Designing a minibinder against an HTH LytTR-type domain-containing protein

The target is an HTH LytTR-type domain-containing protein from Bacteroidota.

Target sequence: MKKFNIFLPTKKGKFGTDLKHVLYFESLGDSDYMVLNNDEKIELLMDVDELEQMLWYHGFFRITKNYLINLESVQLIFPGNNPKIVLENGKEIFVPQNRRTELFKSLEVVYQMQETLC

Starting binder sequence: QLIIFESPEEVQKALSKFVDKYGLSSSLKKKFKKVLKKFDEKMSVAKFVKEVLRIIAESLNDDEFLDFIEKRIDKNPKAGIKYLLRLLEHWARN

Predicted complex (target, then binder):
């Protein structure tokens, strides 16, 4: 992922980060969170729906209604009856069967871009 | 933390634990043993990894995973090896 700084609203003011440090966004009922590769979890004043729209072309994938993940942070997709992914920090997220095909296609695009930019 | 298995012996040990943990049929165990023997003799590392993943995907009835992982191995064999070893390591721990 190329460097791309974003600034997101939080209760403590705008939080700035490079998108490459973001592992995923998580919706937990009343609040939505950004999780970074240094294990910081930052409460946002935006929801995952708004984040999905903002990050549409930046390598993020809406895996469930609760999770918007950075495809570059995916380390493993399990085969078989337990379709889940493992992210760089060990986070495991269930992959609904109706999202698997699009997830695989999206990962192929991201991997192709990484290989081209090397 | 990732534990990287970079020798054939380490991959063989991880595969044996997988076979034991999931109670695979004797025919599948024989398929794994044949692939391990071919790797020792003349098989490239990339071909070995693809054969092991194919056996795993077939035993789990997951052709979509197989297609995905084979494309990744073909384009980046080192990434494919890491993918297999991390999968086996995860199952060995859980």
């Amino acid at each position: 992922m190329k460097k791309f700084n974003i600034f997101l609203p939080t209760k403590k003011g705008k939080f700035g980060t490079d998108l490459k440090h973001v592992l995923y966004f998580e919706s937990l009922g009343d609040s939505d969170y950004m999780v970074l590769n240094n294990d910081e979890k930052i409460e946002l004043l935006m929801d995952v729906d708004e984040l999905e729209q903002m990050l549409w072309y930046h390598g993020f994938f809406r895996i469930t209604k609760n999770y918007l993940i950075n495809l570059e942070s995916v380390q493993l997709i399990f085969p078989g009856n337990n379709p889940k992914i493992v992210l760089e920090n060990g986070k495991e997220i269930f992959v609904p069967q109706n999202r698997r095909t699009e997830l695989f296609k999206s990962l192929e695009v991201v991997y192709q871009m990484q290989e081209t930019l090397c | 933390q990732l534990i990287i298995f970079e020798s054939p012996e380490e991959v063989q040990k991880a595969l044996s634990k997988f076979v034991d943990k999931y109670g695979l049929s004797s025919s599948l165990k024989k398929k794994f043993k044949k692939v391990l023997k071919k790797f020792d003799e003349k098989m490239s590392v990339a071909k070995f990894v693809k054969e092991v993943l194919r056996i795993i995907a077939e035993s789990l009835n997951d052709d979509e995973f197989l297609d995905f992982i084979e494309k990744r191995i073909d384009k980046n064999p080192k990434a494919g090896i890491k993918y297999l070893l991390r999968l086996l390591e995860h199952w060995a721990r859980n």

All structures and binding changes described here are computed predictions, not laboratory measurements.

1. The starting binder is the first baseline, the design to beat. Its F65, in helix 4, rests against target P79 and F104. Is predicted binding enhanced by the replacement F65→V? Result: No, diminished. The candidate has no reliable position on the target, and the baseline stays. Valine is also hydrophobic, but it is probably too short to fill the space that the ring occupies.

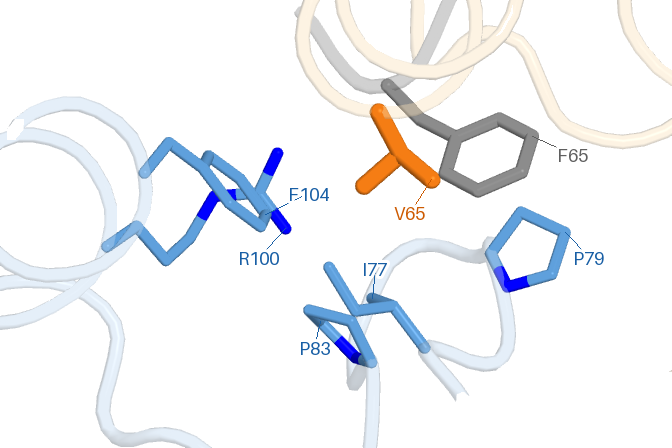
Binder F65→V near target P79 and F104, with the old side chain in gray, the new one in orange and target residues in blue. These views use one predicted model apiece and draw its polar contacts as dashes; some don't hold up in repeat predictions, and the text doesn't count them.

2. Binder L2 lies in a loop with no lasting target contact, while L87, in helix 5, sits against target L76 and F78. Are L2→R and L87→S together a predicted gain, loss or wash? Result: Loss. The modelled complex is too uncertain to show new contacts. Putting a small polar serine against two hydrophobic residues is the likelier cause, although neither replacement is tested alone.

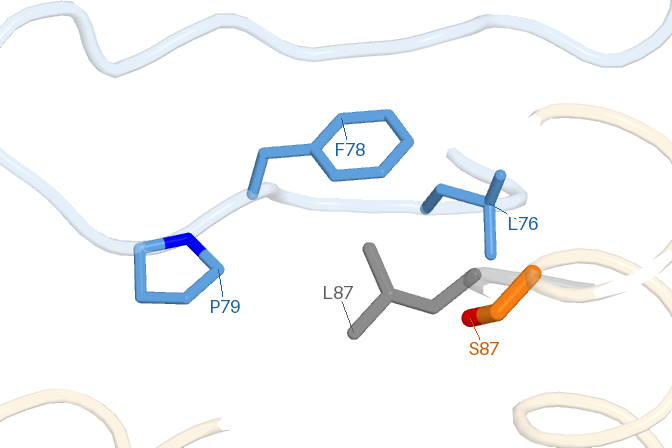
Binder L87→S beside target L76, F78 and P79.

3. Binder loop residue D62 touches target P79 and hydrogen-bonds to the G80 backbone. Binder E64, in helix 4, lies against target T101 and F104 and hydrogen-bonds to T101. Both acids form salt bridges with target R100. Can D62→E and E64→K, with L2→F at the noncontacting loop position, out-bind the baseline in the prediction? Result: No, the candidate falls short. No dependable binding arrangement emerges. Lysine may turn attraction to target R100 into repulsion, but the other replacements could contribute.

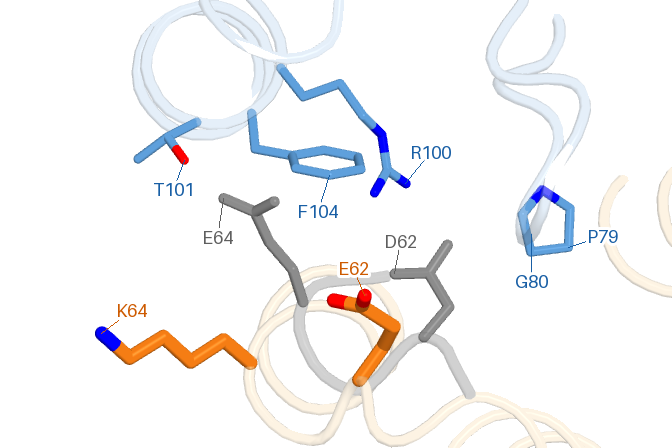
Binder D62→E and E64→K, overlaid on the baseline pose near target P79, G80, R100 and T101.

4. Binder E64→N changes only the glutamate that meets target R100, T101 and F104. Does it enhance modelled binding? Result: No, binding is diminished. The candidate cannot be placed with confidence. Asparagine is neutral and shorter, so it cannot form a salt bridge and may not reach target T101. This single replacement suggests that glutamate's charge, its length or both matter here.

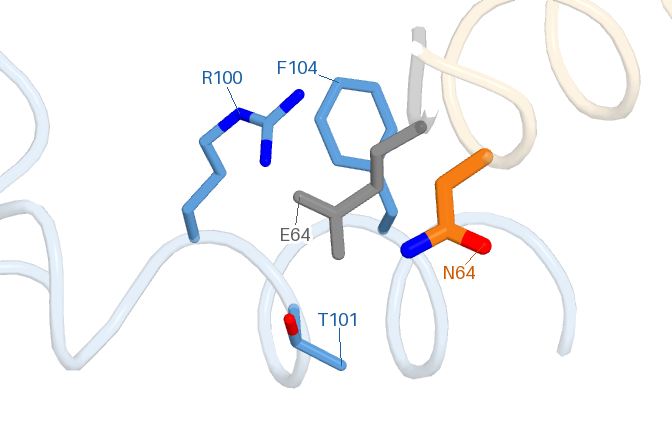
Binder E64→N with target R100, T101 and F104.

5. In helix 5, binder Y83 leans on target L76 and I77 and hydrogen-bonds to the I77 backbone, while binder R86 touches and hydrogen-bonds to target Q75. Y83→T and R86→K come with D62→E, at the aspartate that meets target P79, G80 and R100. Is the computed outcome a gain, loss or wash? Result: Loss. The new contacts are uncertain. Threonine probably cannot span the distance that tyrosine does, though the effects of the three replacements cannot be separated.

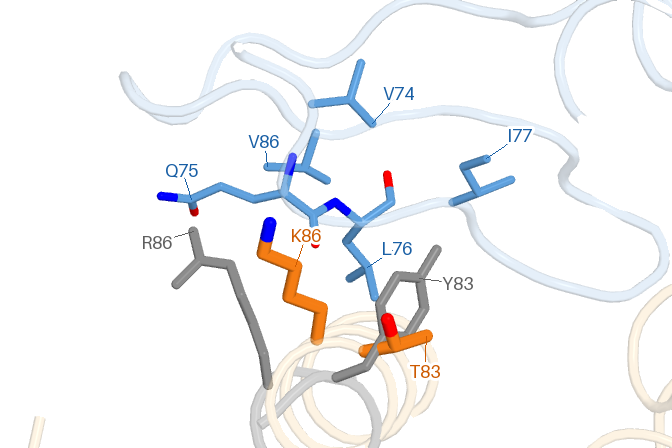
Binder Y83→T and R86→K, superimposed on the baseline pose beside target Q75, L76 and I77.

6. Binder I56, in helix 3, only grazes target P79, whereas binder E64 engages target R100, T101 and F104. Is a candidate with I56→V and E64→D expected to out-bind the baseline? Result: No, it falls short. It finds no convincing fit on the target. Each replacement keeps the residue's character while removing one carbon. Since aspartate retains the charge, reach may matter at position 64, as asparagine also suggests, but the valine could share the blame.

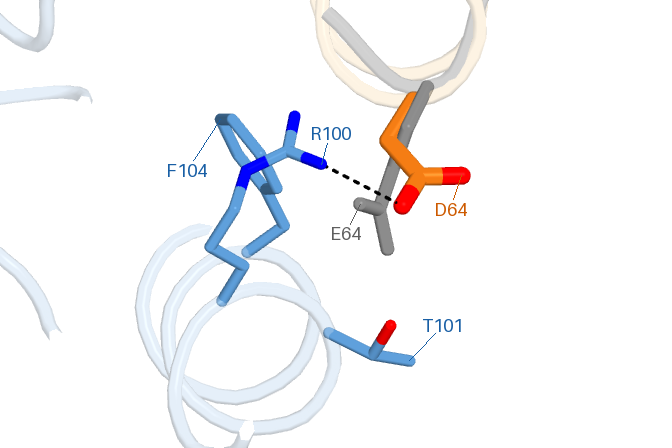
Binder E64→D next to target R100, T101 and F104.

7. Binder loop residue L2 has no consistent partner on the target. Is predicted binding enhanced by L2→I alone? Result: No, essentially unaltered. The candidate's placement is uncertain, and the starting binder remains the baseline. Exchanging similar hydrophobic side chains at a position with no steady contact plausibly gives the target little to respond to.

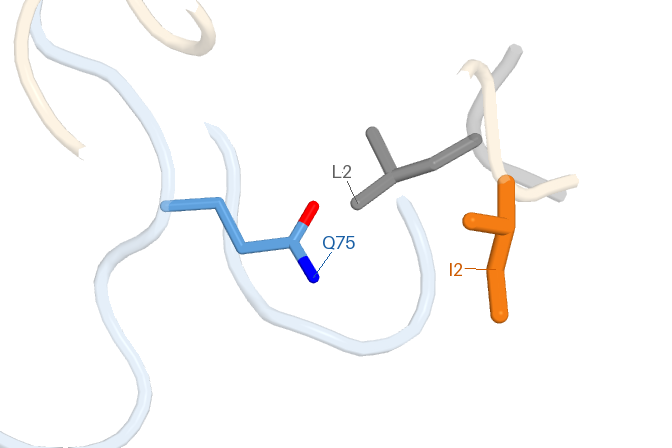
Binder L2→I, overlaid on the baseline pose with target Q75.

8. Binder R72, in helix 4, lies against target Y111, binder loop residue N76 brushes target E115, and binder Y83 meets target L76 and I77. Do R72→M, N76→V and Y83→V add up to a predicted gain, loss or wash? Result: Loss. There is no trustworthy complex to inspect. Valine at 83 lacks tyrosine's reach and hydrogen-bonding hydroxyl, which is one possible reason. Removing polar groups at 72 and 76 is another.

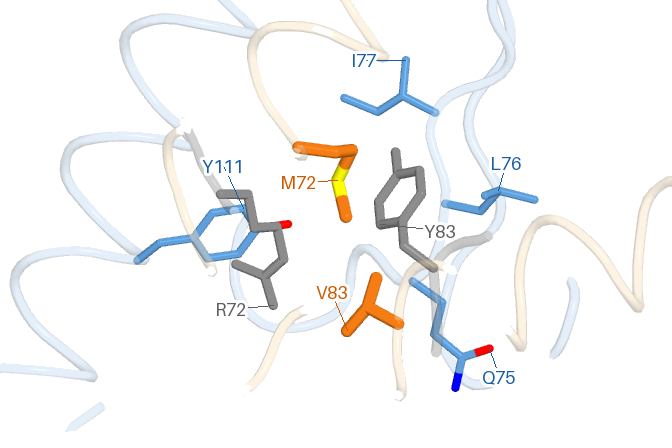
Binder Y83→V and R72→M, superimposed on the baseline pose near target L76, I77 and Y111.

9. Binder F65 presses its ring against target P79 and F104. Can F65→W out-bind the baseline in the prediction? Result: Yes, it can. W65 keeps both contacts, adds packing against target I77 and hydrogen-bonds to that residue's backbone. The likely advantage is that tryptophan offers a broader ring and an NH donor that phenylalanine lacks. The loss with valine also fits a site that prefers a large side chain. This candidate becomes the baseline.

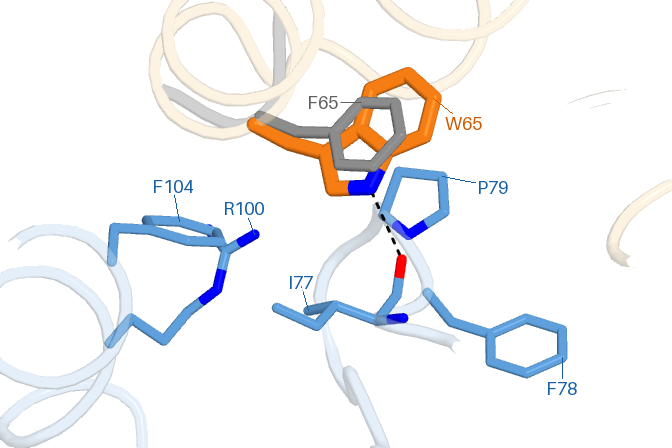
Binder F65→W among target I77, F78, P79 and F104.

10. Binder W65 now contacts target I77, P79 and F104, and binder L87 rests on target F78. Is modelled binding enhanced by W65→Y with L87→K? Result: No, greatly diminished. The candidate has no well-defined place on the target. Tyrosine may not reproduce tryptophan's backbone hydrogen bond, and lysine brings a charge to a hydrophobic contact. Either or both could account for the drop.

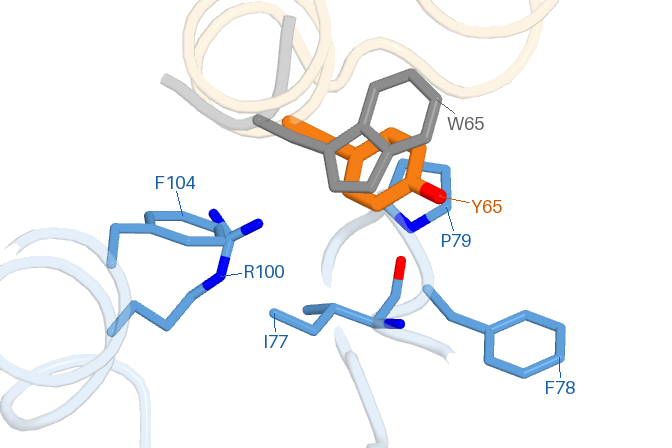
Binder W65→Y, overlaid on the baseline pose beside target I77, P79 and F104.

11. Binder L60, in helix 3, covers target P79 and G80, and binder K71, in helix 4, forms a salt bridge with target E108. What is the prediction for L60→H with K71→R: gain, loss or wash? Result: Wash. H60 touches only P79, and R71 keeps the salt bridge. Elsewhere, binder W65 picks up target F78, while binder F68 loses touch with target I77. The preserved charge pairing and small trades in packing may explain the tie. Neither replacement is carried forward.

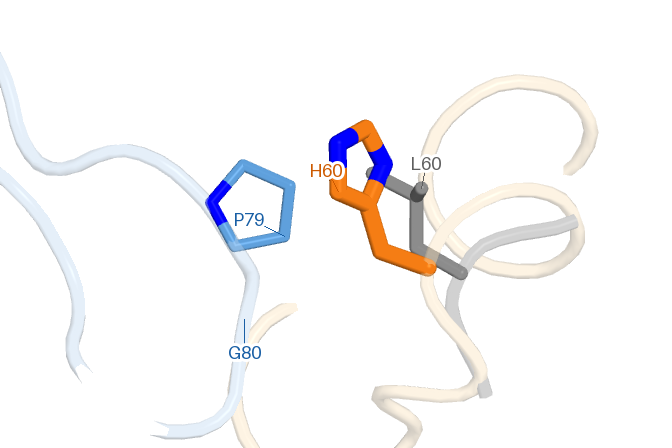
Binder L60→H beside target P79 and G80.

12. In the baseline, binder loop residue S25 makes no regular target contact, and binder R86 lies against target L76. Binder H90, in helix 5, touches target L76 and F78 and hydrogen-bonds to E92. Are S25→E, R86→N and H90→Y together predicted to out-bind the baseline? Result: Yes, they are. E25 still has no steady partner, and N86 still touches L76. Y90 keeps the histidine's contacts and adds packing against target E92 and a hydrogen bond to target K84. Its longer, hydroxyl-tipped side chain seems suited to a hydrophobic patch with a polar rim, but no candidate isolates its contribution. All three replacements enter the baseline.

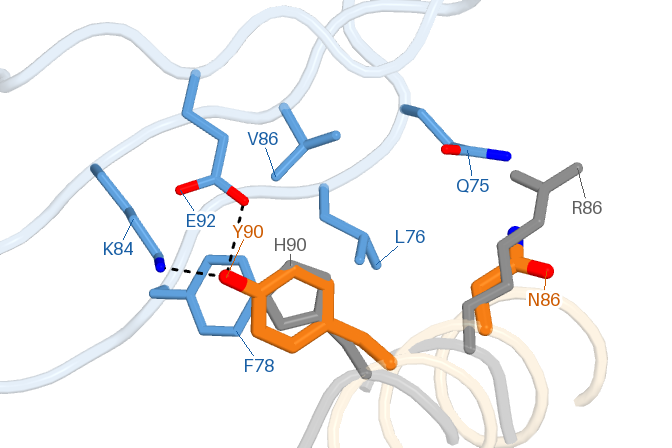
Binder H90→Y and R86→N with target L76, F78, K84 and E92.

13. Binder L87 nestles against target L76 and F78 in this baseline. Does L87→T enhance computed binding? Result: No, binding is sharply diminished. T87 still reaches F78 but no longer touches L76. Threonine is shorter and more polar than leucine, so it probably covers this patch poorly. A need for hydrophobic bulk would also fit the losses of the candidates carrying serine or lysine here. L87 stays.

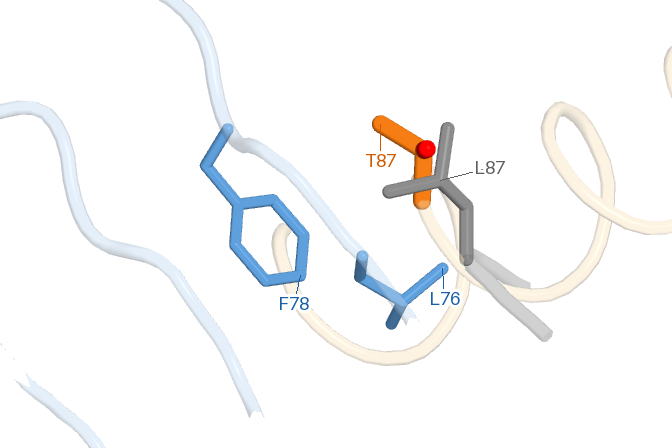
Binder L87→T next to target L76 and F78.

14. Binder Y83 now rests against target L76 alone. Is Y83→L a predicted gain, loss or wash? Result: Loss, and a large one. L83 still touches L76, and binder N76 even gains a hydrogen bond to target E115. These contacts do not explain the drop. The baseline is unchanged.

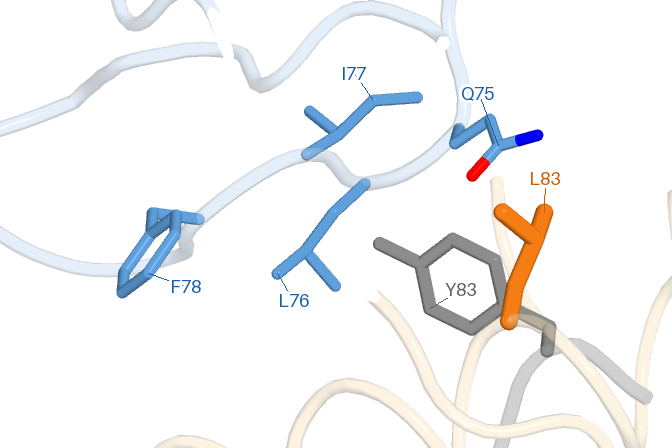
Binder Y83→L near target Q75, L76 and I77.

15. Binder L60 sits over target P79 and G80. Can L60→E out-bind the baseline in the prediction? Result: No, it ties. E60 keeps P79 and gives up G80. Meanwhile, binder N86 gains a hydrogen bond to the backbone of target Q75, and binder L87 reaches target P79. Together with the histidine candidate, this suggests that position 60 tolerates polar side chains that can still lie against the proline. The replacement is not kept.

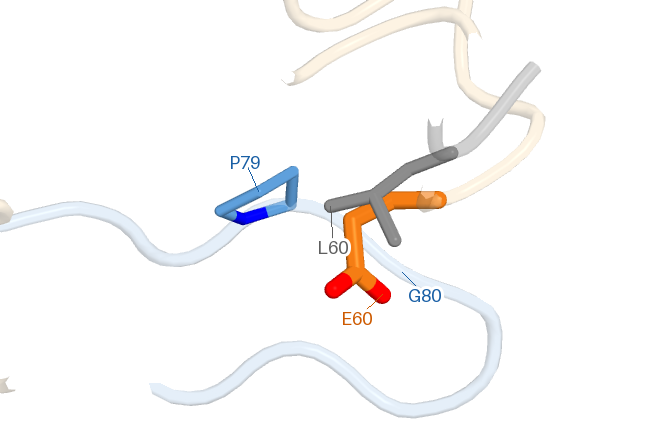
Binder L60→E with target P79 and G80.

16. Binder K75, in helix 4, makes only glancing contact with target Q112 and E115, and binder Y83 rests on target L76. Is predicted binding enhanced by K75→R combined with Y83→L? Result: Yes, enhanced. R75 settles against Q112, while L83 only skims target Q75 and L76. Binder I56 now lies against target P79, and binder D62 loses its contact with that proline. Because Y83→L alone does far worse against the same baseline, K75→R makes the difference in this pairing, although it is never tested with Y83. Arginine's broad end group may seat helix 4 better, but such modest contact changes do not fully explain the reversal. Both replacements are kept.

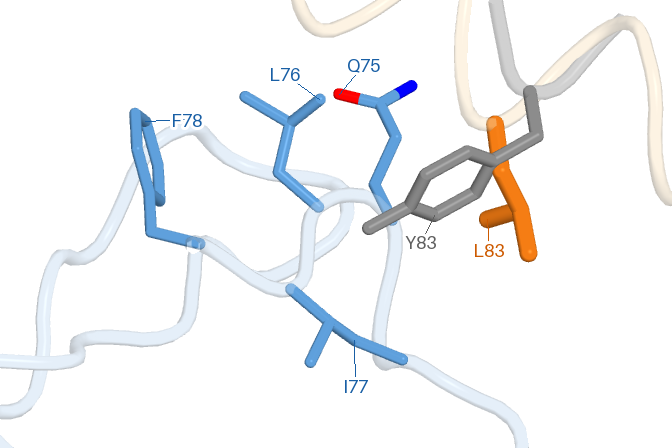
Binder Y83→L in the candidate that also carries K75→R, with target Q75, L76, I77 and F78.

Candidate 16 is the best design overall and is predicted to bind far better than the starting binder. It carries S25→E, F65→W, K75→R, Y83→L, R86→N and H90→Y, and its interface is modelled with confidence.

Final binder sequence: QLIIFESPEEVQKALSKFVDKYGLESSLKKKFKKVLKKFDEKMSVAKFVKEVLRIIAESLNDDEWLDFIEKRIDRNPKAGIKLLLNLLEYWARN

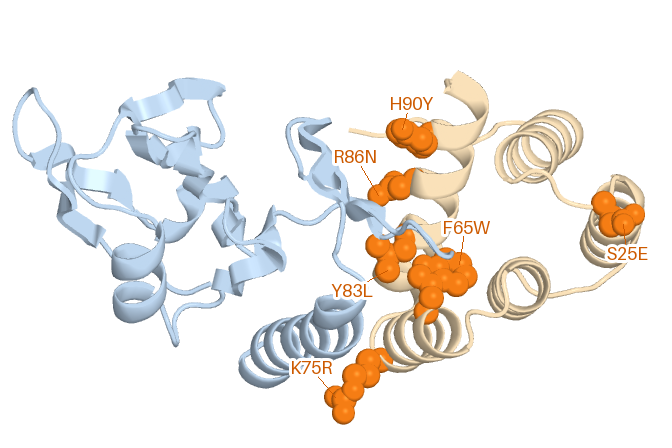
The whole final complex, with the target in pale blue, the binder in pale orange and side chains that differ from the start as orange spheres.

What does this target want from a binder? The predictions favor large hydrophobic side chains on binder helices 4 and 5, covering the target's L76 to P79 stretch and the helical face that carries F104. The clearest preferences are tryptophan at binder position 65, which combines packing with a hydrogen bond to the target I77 backbone, and leucine at 87, against target L76 and F78. Tyrosine at 90 links that patch to target K84 and E92, though its benefit is inferred from a combined change. Binder F68, never varied, spans target I77, F104, L107, E108 and Y111.

Around this core, the favored design uses polar side chains with suitable charge and reach. Glutamate is preferred at binder position 64, where it meets target T101 and F104, although in the final complex the salt bridge to target R100 comes from binder D62. Binder K71 and R72 pair with target E108 and E115 respectively, binder R75 lies against target Q112, and binder N86 hydrogen-bonds to the target Q75 backbone. Position 60 appears more forgiving.

The predictions argue against a small side chain at binder position 65, a polar or charged one at 87, and a shorter or positive one at 64. Position 83 calls for caution: every candidate that replaces its tyrosine loses ground, except the one that pairs leucine with R75.